# Shaping a minibinder against a PAS domain

The target surface covered by this binder spans helices, strands and loops, with nonpolar side chains lying among basic and acidic ones. It belongs to a PAS domain-containing protein from Alphaproteobacteria. All structures and effects on binding described here come from computation, not experiment.

Target sequence: MGFDHKTHDIQPVLSSDDVPLEAARALYILWDDKRGQRLMPARRDFDPANMRALLEDIVLFDVDGAESRLRVRLHGTRIVQMSGLDLTGKYLDQIPGSENVGRRCQWVIAHKAPTFIRKVQLEWSQRSYRRYDVLALPLSANDKDVNMILFHLTFE

Starting binder sequence: MDFRELKEAVRFGFYSKDWNKKELIELFYAFFAETTDEEDKRNFDYYEELVREYIKELFRKRERR

In silico complex, binder last:
């Protein structure tokens, strides 16, 4: 199925059972635990000392203000290894091939909910033959507006 | 001690949490407190210096931007 051109198949993650990969599931469980009764946890809820085995596989995006412009705040080093690119500090809209990443982020912003998508092509890198599964998790400083998005990538 | 995981945690503290040098070195002490590896214990001063140099490198890169 041609996933990259249709986002209507994006489904919310409703429980850890919706994330069948061990590492991604562990991050979902942490996210769900940290939010507690809130809709979304905040950046302050995440301590790197408690995320050790997960960190090299994450991407963190800032969602900038009124335009919801997406900036890569951090590329985990496994992602740098697999893609050949460290996009830390770059705006997503300046990266060729990032359109579907942007659509996933906008879905997360609009729905304020996590999603998990399998067999995504690595379109923003010269290594586009590679595929990954992505868990996308919203964060919020005020439990209303998504201000960051946390990705976990599992490469095939 | 998994030094790769420690460096990743330092990167997260630096880029995502905006932690200062004092906060970042505390990650080394937290990781070291949990190690059971005798080689790690023998090389405490060496690993501490490596982490401090890595932290300095991150701040130097920010100053160049």
């Amino acid at each position: 199925m041609g996933f990259d051109h249709k986002t209507h198949d994006i489904q919310p993650v409703l429980s850890s059972d919706d994330v069948p990969l061990e590492a991604a599931r562990a991050l979902y469980i942490l996210w769900d635990d940290k939010r507690g009764q809130r809709l979304m946890p905040a950046r302050r809820d995440f301590d790197p000392a408690n995320m050790r085995a997960l960190l090299e596989d994450i991407v963190l995006f800032d969602v900038d203000g009124a335009e919801s412009r997406l900036r890569v705040r951090l590329h985990g080093t496994r992602i740098v290894q697999m893609s050949g690119l460290d996009l830390t500090g770059k705006y997503l809209d300046q990266i060729p091939g990032s359109e579907n990443v942007g659509r996933r982020c906008q879905w997360v912003i609009a729905h304020k909910a996590p999603t998990f998508i399998r067999k995504v092509q690595l379109e923003w890198s010269q290594r586009s033959y590679r595929r990954y599964d992505v868990l996308a998790l919203p964060l919020s400083a005020n439990d209303k507006d998504v201000n960051m998005i946390l990705f976990h990538l599992t490469f095939e | 001690m998994d030094f790769r995981e420690l460096k990743e945690a330092v990167r997260f503290g630096f880029y995502s949490k905006d932690w200062n040098k004092k906060e970042l070195i505390e990650l080394f002490y937290a990781f070291f407190a949990e190690t059971t590896d005798e080689e790690d214990k023998r090389n405490f001063d060496y690993y501490e210096e490596l982490v401090r140099e890595y932290i300095k490198e991150l701040f130097r890169k920010r100053e160049r931007r």

The binder is a helical protein of 65 residues. Each variant is made from the running best, initially the starting design, and is compared with it. Substitutions always refer to the binder, and target residues are marked as such.

## Helices 1 and 2 and the loop between them

Problem. Is the Y15V variant predicted to be better, worse or the same as the running best for binding the target?

Solution. Far worse. Binder Y15, in helix 1, rests against target L74 and T88 and uses its backbone to hydrogen-bond to target R73. With valine, the binder cannot be placed reliably. A short, β-branched side chain probably fails to cover the same surface, and it is also less suited to a helix.

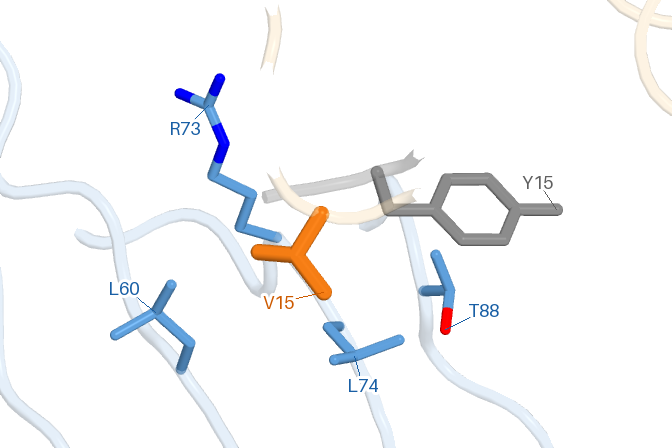
Y15V overlaid on the earlier pose near target R73, L74 and T88, with the old side chain gray, the new one orange and target residues blue. The close-ups each come from a single predicted structure, whose polar contacts are dashed; the description keeps to bonds found in a majority of the models.

Problem. Relative to the running best, is F31N+E34R modelled as a tighter or a looser binder?

Solution. Much looser. Both helix 2 residues originally meet target R52: binder F31 lies against it and E34 forms a salt bridge with it. The variant has no dependable binding pose. Losing the ring and facing one arginine with another could each be harmful, but their effects cannot be separated here.

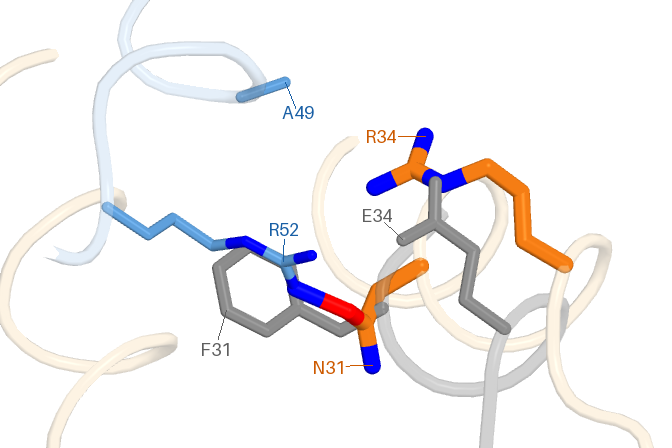
F31N+E34R beside target A49 and R52.

Problem. Is the D18W variant predicted to bind more tightly than the running best?

Solution. No, predicted binding is far weaker. Binder D18, in the loop after helix 1, forms salt bridges with target R43 and R73. Tryptophan is bulky and neutral, and no convincing complex emerges with it. This basic patch probably favors a small, negatively charged partner.

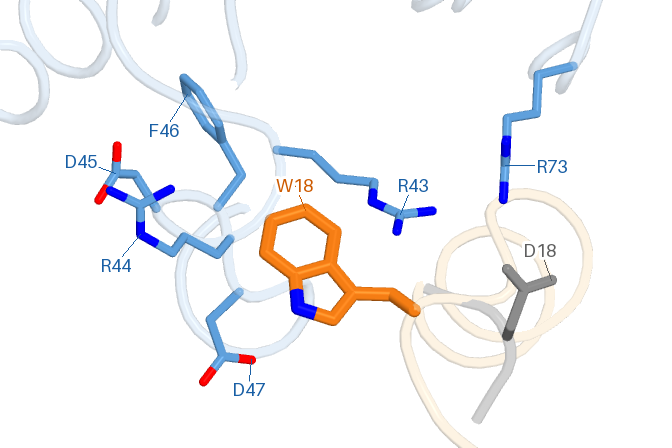
D18W overlaid on the earlier pose, with target residues including R43, F46 and R73.

Problem. Would R4M+F31W tighten or loosen the predicted grip on the target?

Solution. Loosen it greatly. Methionine cannot keep the salt bridge from binder R4, early in helix 1, to target E56, while tryptophan enlarges the ring beside target R52. The variant's placement is too uncertain to show whether lost charge, added bulk or both are responsible.

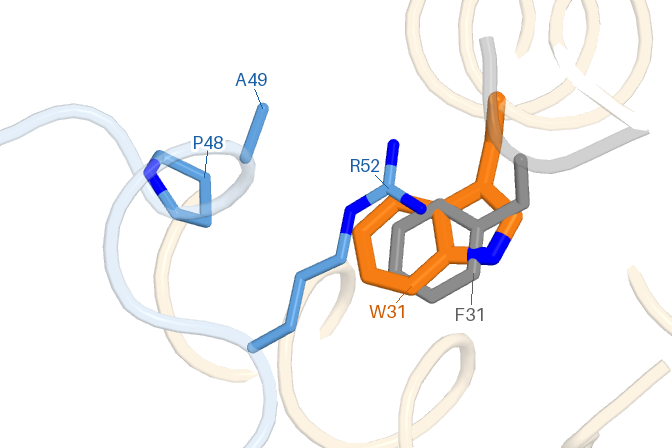
The F31W substitution near target P48, A49 and R52.

Problem. Would you expect K17Q to help this binder engage the target?

Solution. Yes, it is predicted to help. At the end of helix 1, glutamine keeps the hydrogen bonds that lysine makes to the backbone of target R43 and F46. Binder F12 also gains contact with target F46, and the backbone of binder S16 bonds to target R73, although binder R4 now lies near the like-charged target R78. A neutral donor plausibly suits this arginine-rich patch because it bonds without adding positive charge. K17Q is carried forward.

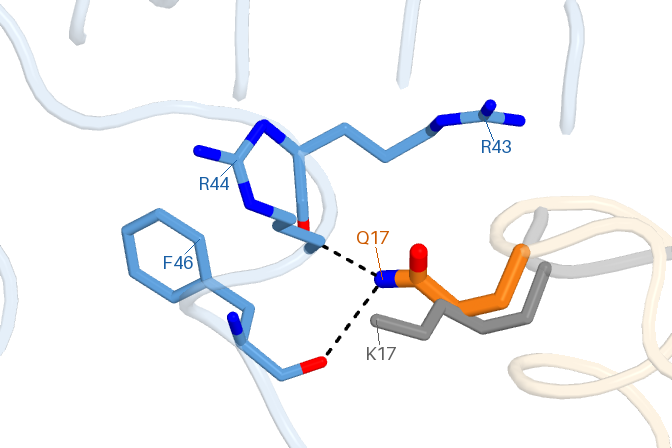
K17Q beside target R43, R44 and F46.

Problem. Would F12G+D18P be expected to bind better or worse than the running best?

Solution. Far worse. Binder F12, in helix 1, sits among target F46, P48, M51, L55 and L74, and glycine leaves nothing to fill that hydrophobic site. Proline also removes the charge that pairs binder D18 with target R43 and R73. No reliable pose remains, and either loss, or a disturbed backbone, could be the cause.

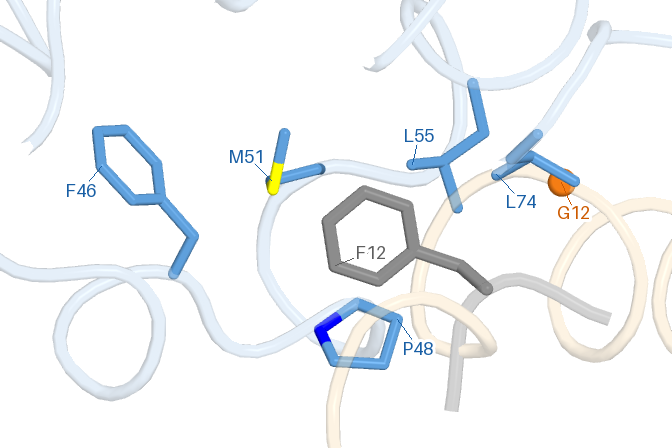
F12G overlaid on the earlier pose among target F46, P48, M51, L55 and L74.

Problem. Is predicted binding of S16A+A30R better, worse or the same as that of the running best?

Solution. Better. Binder position 16 bonds to target R43 and R73 through its backbone, so alanine preserves those bonds and may steady helix 1. In helix 2, binder A30 only grazes target R52, whereas R30 forms a salt bridge with target D47. Contact with target A49 also passes from binder L27 to F31. The new salt bridge is an appealing explanation, but neither substitution is tested alone. Both join K17Q in the running best.

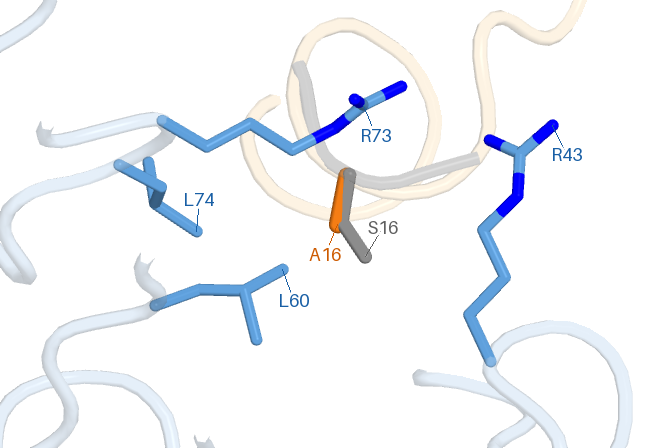
The S16A substitution near target R43, L60, R73 and L74.

## Helix 3, the tail and the face over target P48

Problem. Compared with the running best, is R65Q predicted to be a tighter or a looser binder?

Solution. Neither; computed affinity is about the same. Position 65 ends the binder's tail, and neither arginine nor glutamine makes lasting contact with the target there. The substitution is not kept.

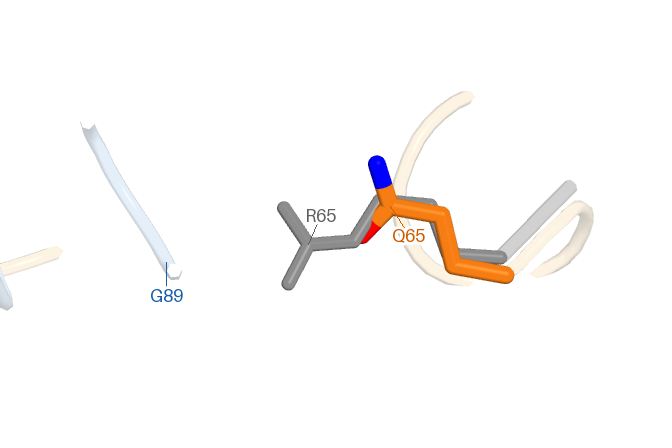
R65Q with target G89.

Problem. Does the F59K variant bind more tightly than the running best in the prediction?

Solution. No, predicted binding is essentially unchanged. Neither residue at this helix 3 position engages the target steadily. Elsewhere, binder R11 gains contact with target L74 and a hydrogen bond to target T88, and the backbone of binder Q17 bonds to target R43. These additions bring no clear benefit, so F59 stays.

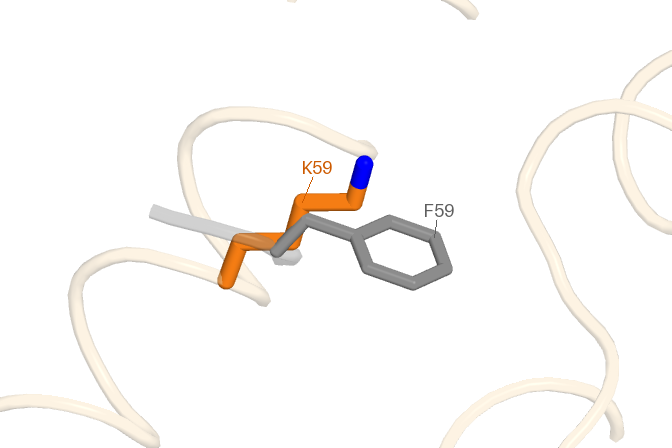
F59K, with no target residue close enough to draw.

Problem. Would A9I tighten or loosen the modelled grip on the target?

Solution. Loosen it. Binder A9, in helix 1, touches target P48, and isoleucine reaches target L55 as well. Binder E5 gains a salt bridge to target R52, and binder L27 regains target A49. However, binder E34 loses its bridge to target R52, and binder R4 no longer lies against target E56 or near target R78. The larger side chain may wedge into a tight space and shift its neighbors. Alanine stays.

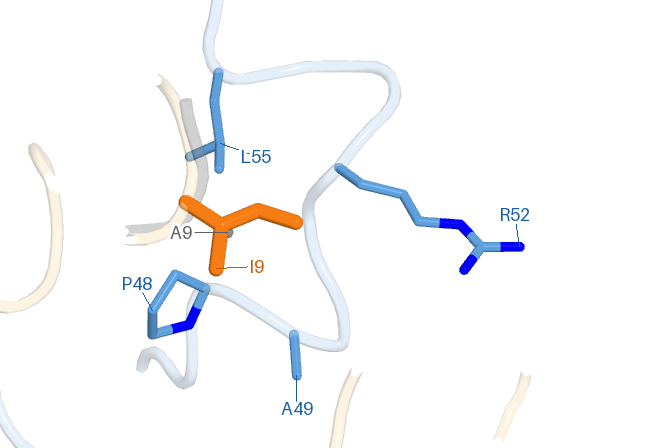
A9I among target P48, A49, R52 and L55.

Problem. Would you expect E48L to help the binder engage the target?

Solution. No, predicted engagement seems unaffected. Binder position 48 lies in helix 3 and has no consistent target partner as either glutamate or leucine. The added hydrophobic surface apparently finds nothing on the target to cover, and it is not retained.

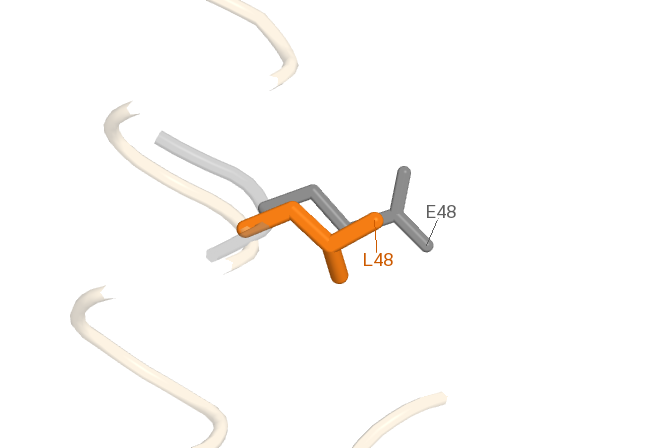
E48L, with no target residue within drawing range.

## The contacts around target R52, L74 and T77

Problem. Would F31L be predicted to bind better or worse than the running best?

Solution. Far worse. Binder F31 lies against target A49 and R52, and with leucine the complex has no trustworthy pose. A flat ring can lie along an arginine in a way that branched leucine cannot, so shape probably matters as well as hydrophobicity. This fits the earlier asparagine and tryptophan variants, although each carried a second substitution.

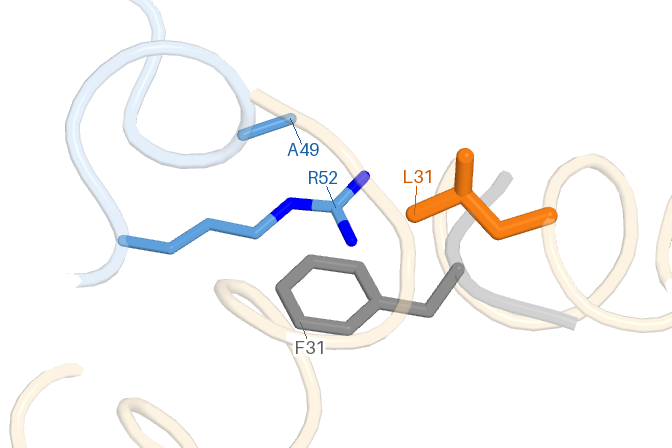
F31L overlaid on the earlier pose beside target A49 and R52.

Problem. Is Y15D computed to be better, worse or the same as the running best at binding?

Solution. Worse. Aspartate keeps the backbone hydrogen bond to target R73 but gives up tyrosine's contacts with target L74 and T88. Binder R11 gains a bond to target T88 while leaving target T77, and binder R4 loses its packing against target E56 and its proximity to target R78. As with valine, the missing ring is the likely cost. The contacts do not explain why aspartate does less harm.

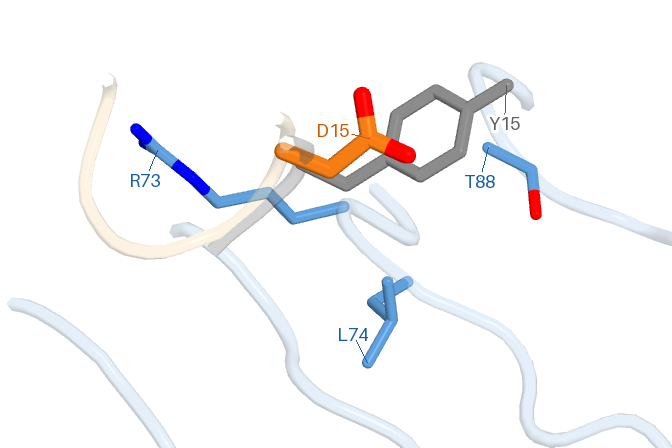
Y15D beside target R73, L74 and T88.

Problem. Relative to the running best, is E8F a tighter or a looser predicted binder?

Solution. Much looser. Binder E8, in helix 1, hydrogen-bonds to both the backbone and the side chain of target T77, despite sitting near the like-charged target E56. Phenylalanine still touches target L55, E56 and T77 but cannot make those bonds. Binder R4 and R11 also lose their packing against target E56 and T77, respectively. The hydrogen bonds appear to be worth much more than relief from repulsion.

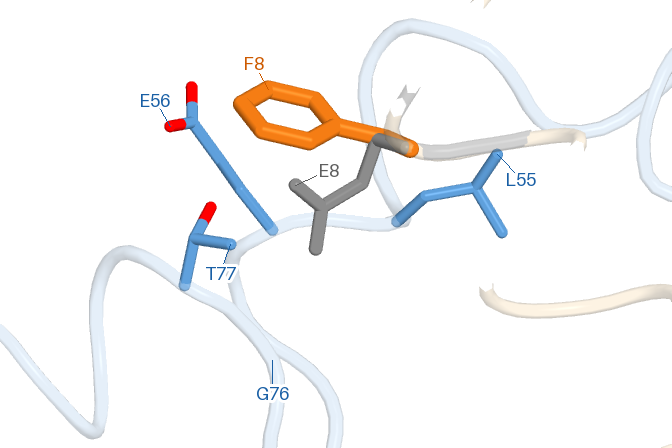
E8F near target L55, E56, G76 and T77.

Problem. Is the E34D variant expected to bind more tightly than the running best?

Solution. No, modelled binding hardly changes. Aspartate is one carbon shorter than glutamate but still forms the salt bridge from helix 2 to target R52, perhaps because the flexible arginine makes up the distance. The running best keeps E34.

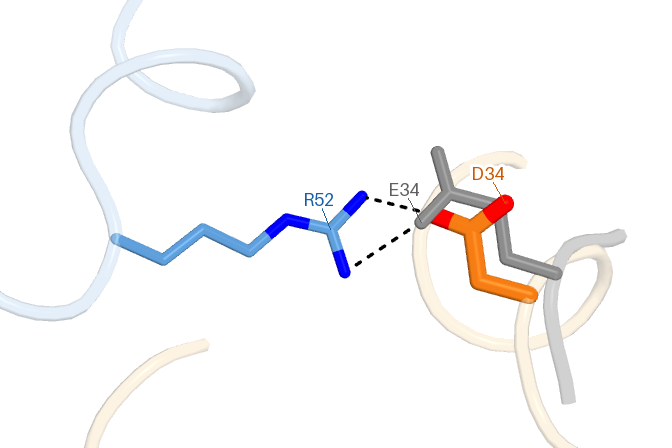
E34D beside target R52.

Problem. Would E5Q+Y15K tighten or loosen the computed grip on the target?

Solution. Loosen it sharply. In helix 1, binder E5 rests against target R52, which glutamine only brushes. Lysine at position 15 keeps none of tyrosine's steady contacts, even the backbone bond to target R73. Binder R11 shifts its packing from target T77 to L74, and binder R4 stops lying against target E56. The other Y15 variants make tyrosine's loss a likely contributor, though E5Q may add to it.

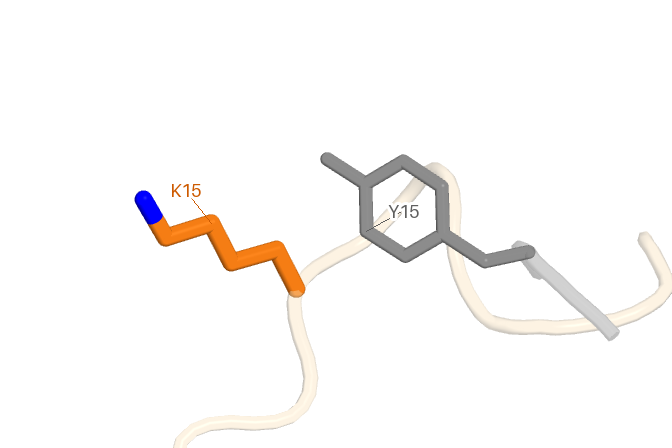
Y15K with the old binder overlaid on the new pose and no target residue close enough to draw.

## Positions along all three helices and the loops

Problem. Would you expect K21E+R65Q to help the binder engage the target?

Solution. No, engagement is predicted to stay about the same. Binder position 21, in helix 2, and position 65, in the tail, lack stable target contacts before and after. Making the binder more negative at these sites has no evident effect, and neither substitution is kept.

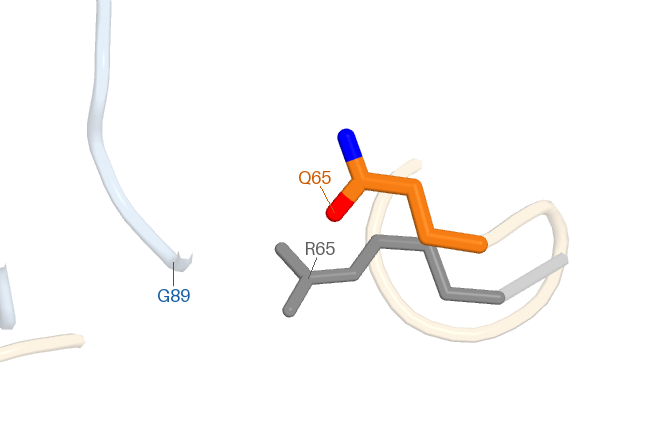
The R65Q substitution with target G89.

Problem. Would T36K+E53K be predicted to bind better or worse than the running best?

Solution. Neither; about the same. Binder position 36, in the loop after helix 2, and position 53, in helix 3, have no regular target partner in either form. Binder Q17 gains packing against target R43, without a clear advantage. The running best stands.

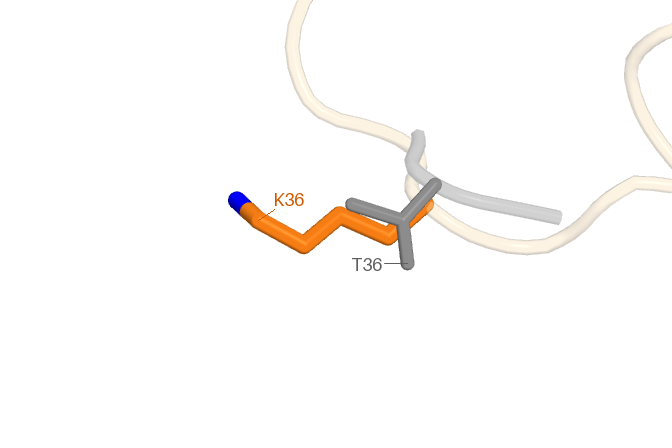
The T36K substitution, with no target residue near enough to show.

Problem. Is R4K predicted to bind better than, worse than or the same as the running best?

Solution. About the same. Lysine keeps the salt bridge to target E56, loses arginine's packing against that residue and avoids the nearby positive charge of target R78. These changes may offset each other, or the salt bridge may be all that matters here. R4 stays.

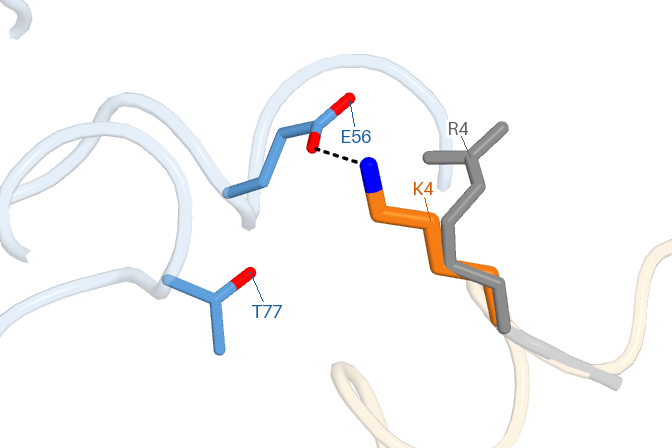
R4K near target E56 and T77.

## The whole interface

The best design overall is K17Q+S16A+A30R. It is predicted to bind far better than the starting design, and its interface is modelled with confidence.

Final binder sequence: MDFRELKEAVRFGFYAQDWNKKELIELFYRFFAETTDEEDKRNFDYYEELVREYIKELFRKRERR

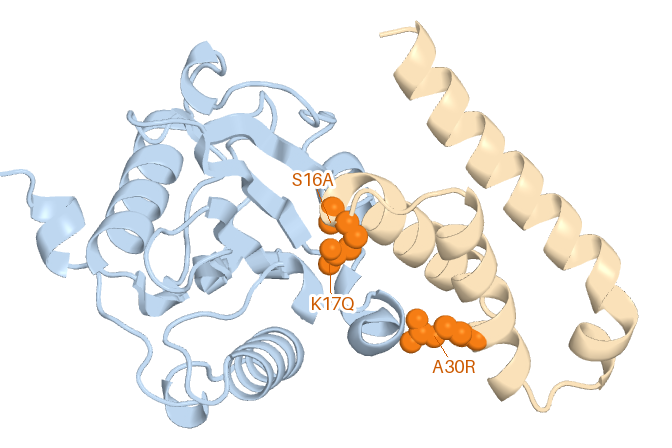
The final complex, with the target pale blue, the binder pale orange and side chains that differ from the start as orange spheres.

The predictions favor an interface carried by helices 1 and 2 and their connecting loop. Binder F12 fills the hydrophobic site formed by target F46, P48, M51, L55, I58 and L74, although its contribution is never isolated. Single substitutions support keeping tyrosine at binder position 15 against target L74 and T88, phenylalanine at 31 against target A49 and R52, and a small residue at 9 beside target P48.

Around these, the predictions favor well-matched polar groups: binder E8 to hydrogen-bond to target T77, binder D18 to pair with target R43 and R73, and neutral glutamine at 17 to bond to the target backbone. Alanine at 16 and arginine at 30, the latter reaching target D47, are favored as a pair. Either arginine or lysine serves at binder position 4 opposite target E56, and either glutamate or aspartate at 34 opposite target R52.

The predictions argue against removing the interface's aromatic rings, enlarging position 9 to isoleucine, or trading the carboxylates at 8 and 18 for bulky aromatics. The substitutions tried at positions without steady target contact, including those in helix 3 and the tail, leave predicted binding about where it was.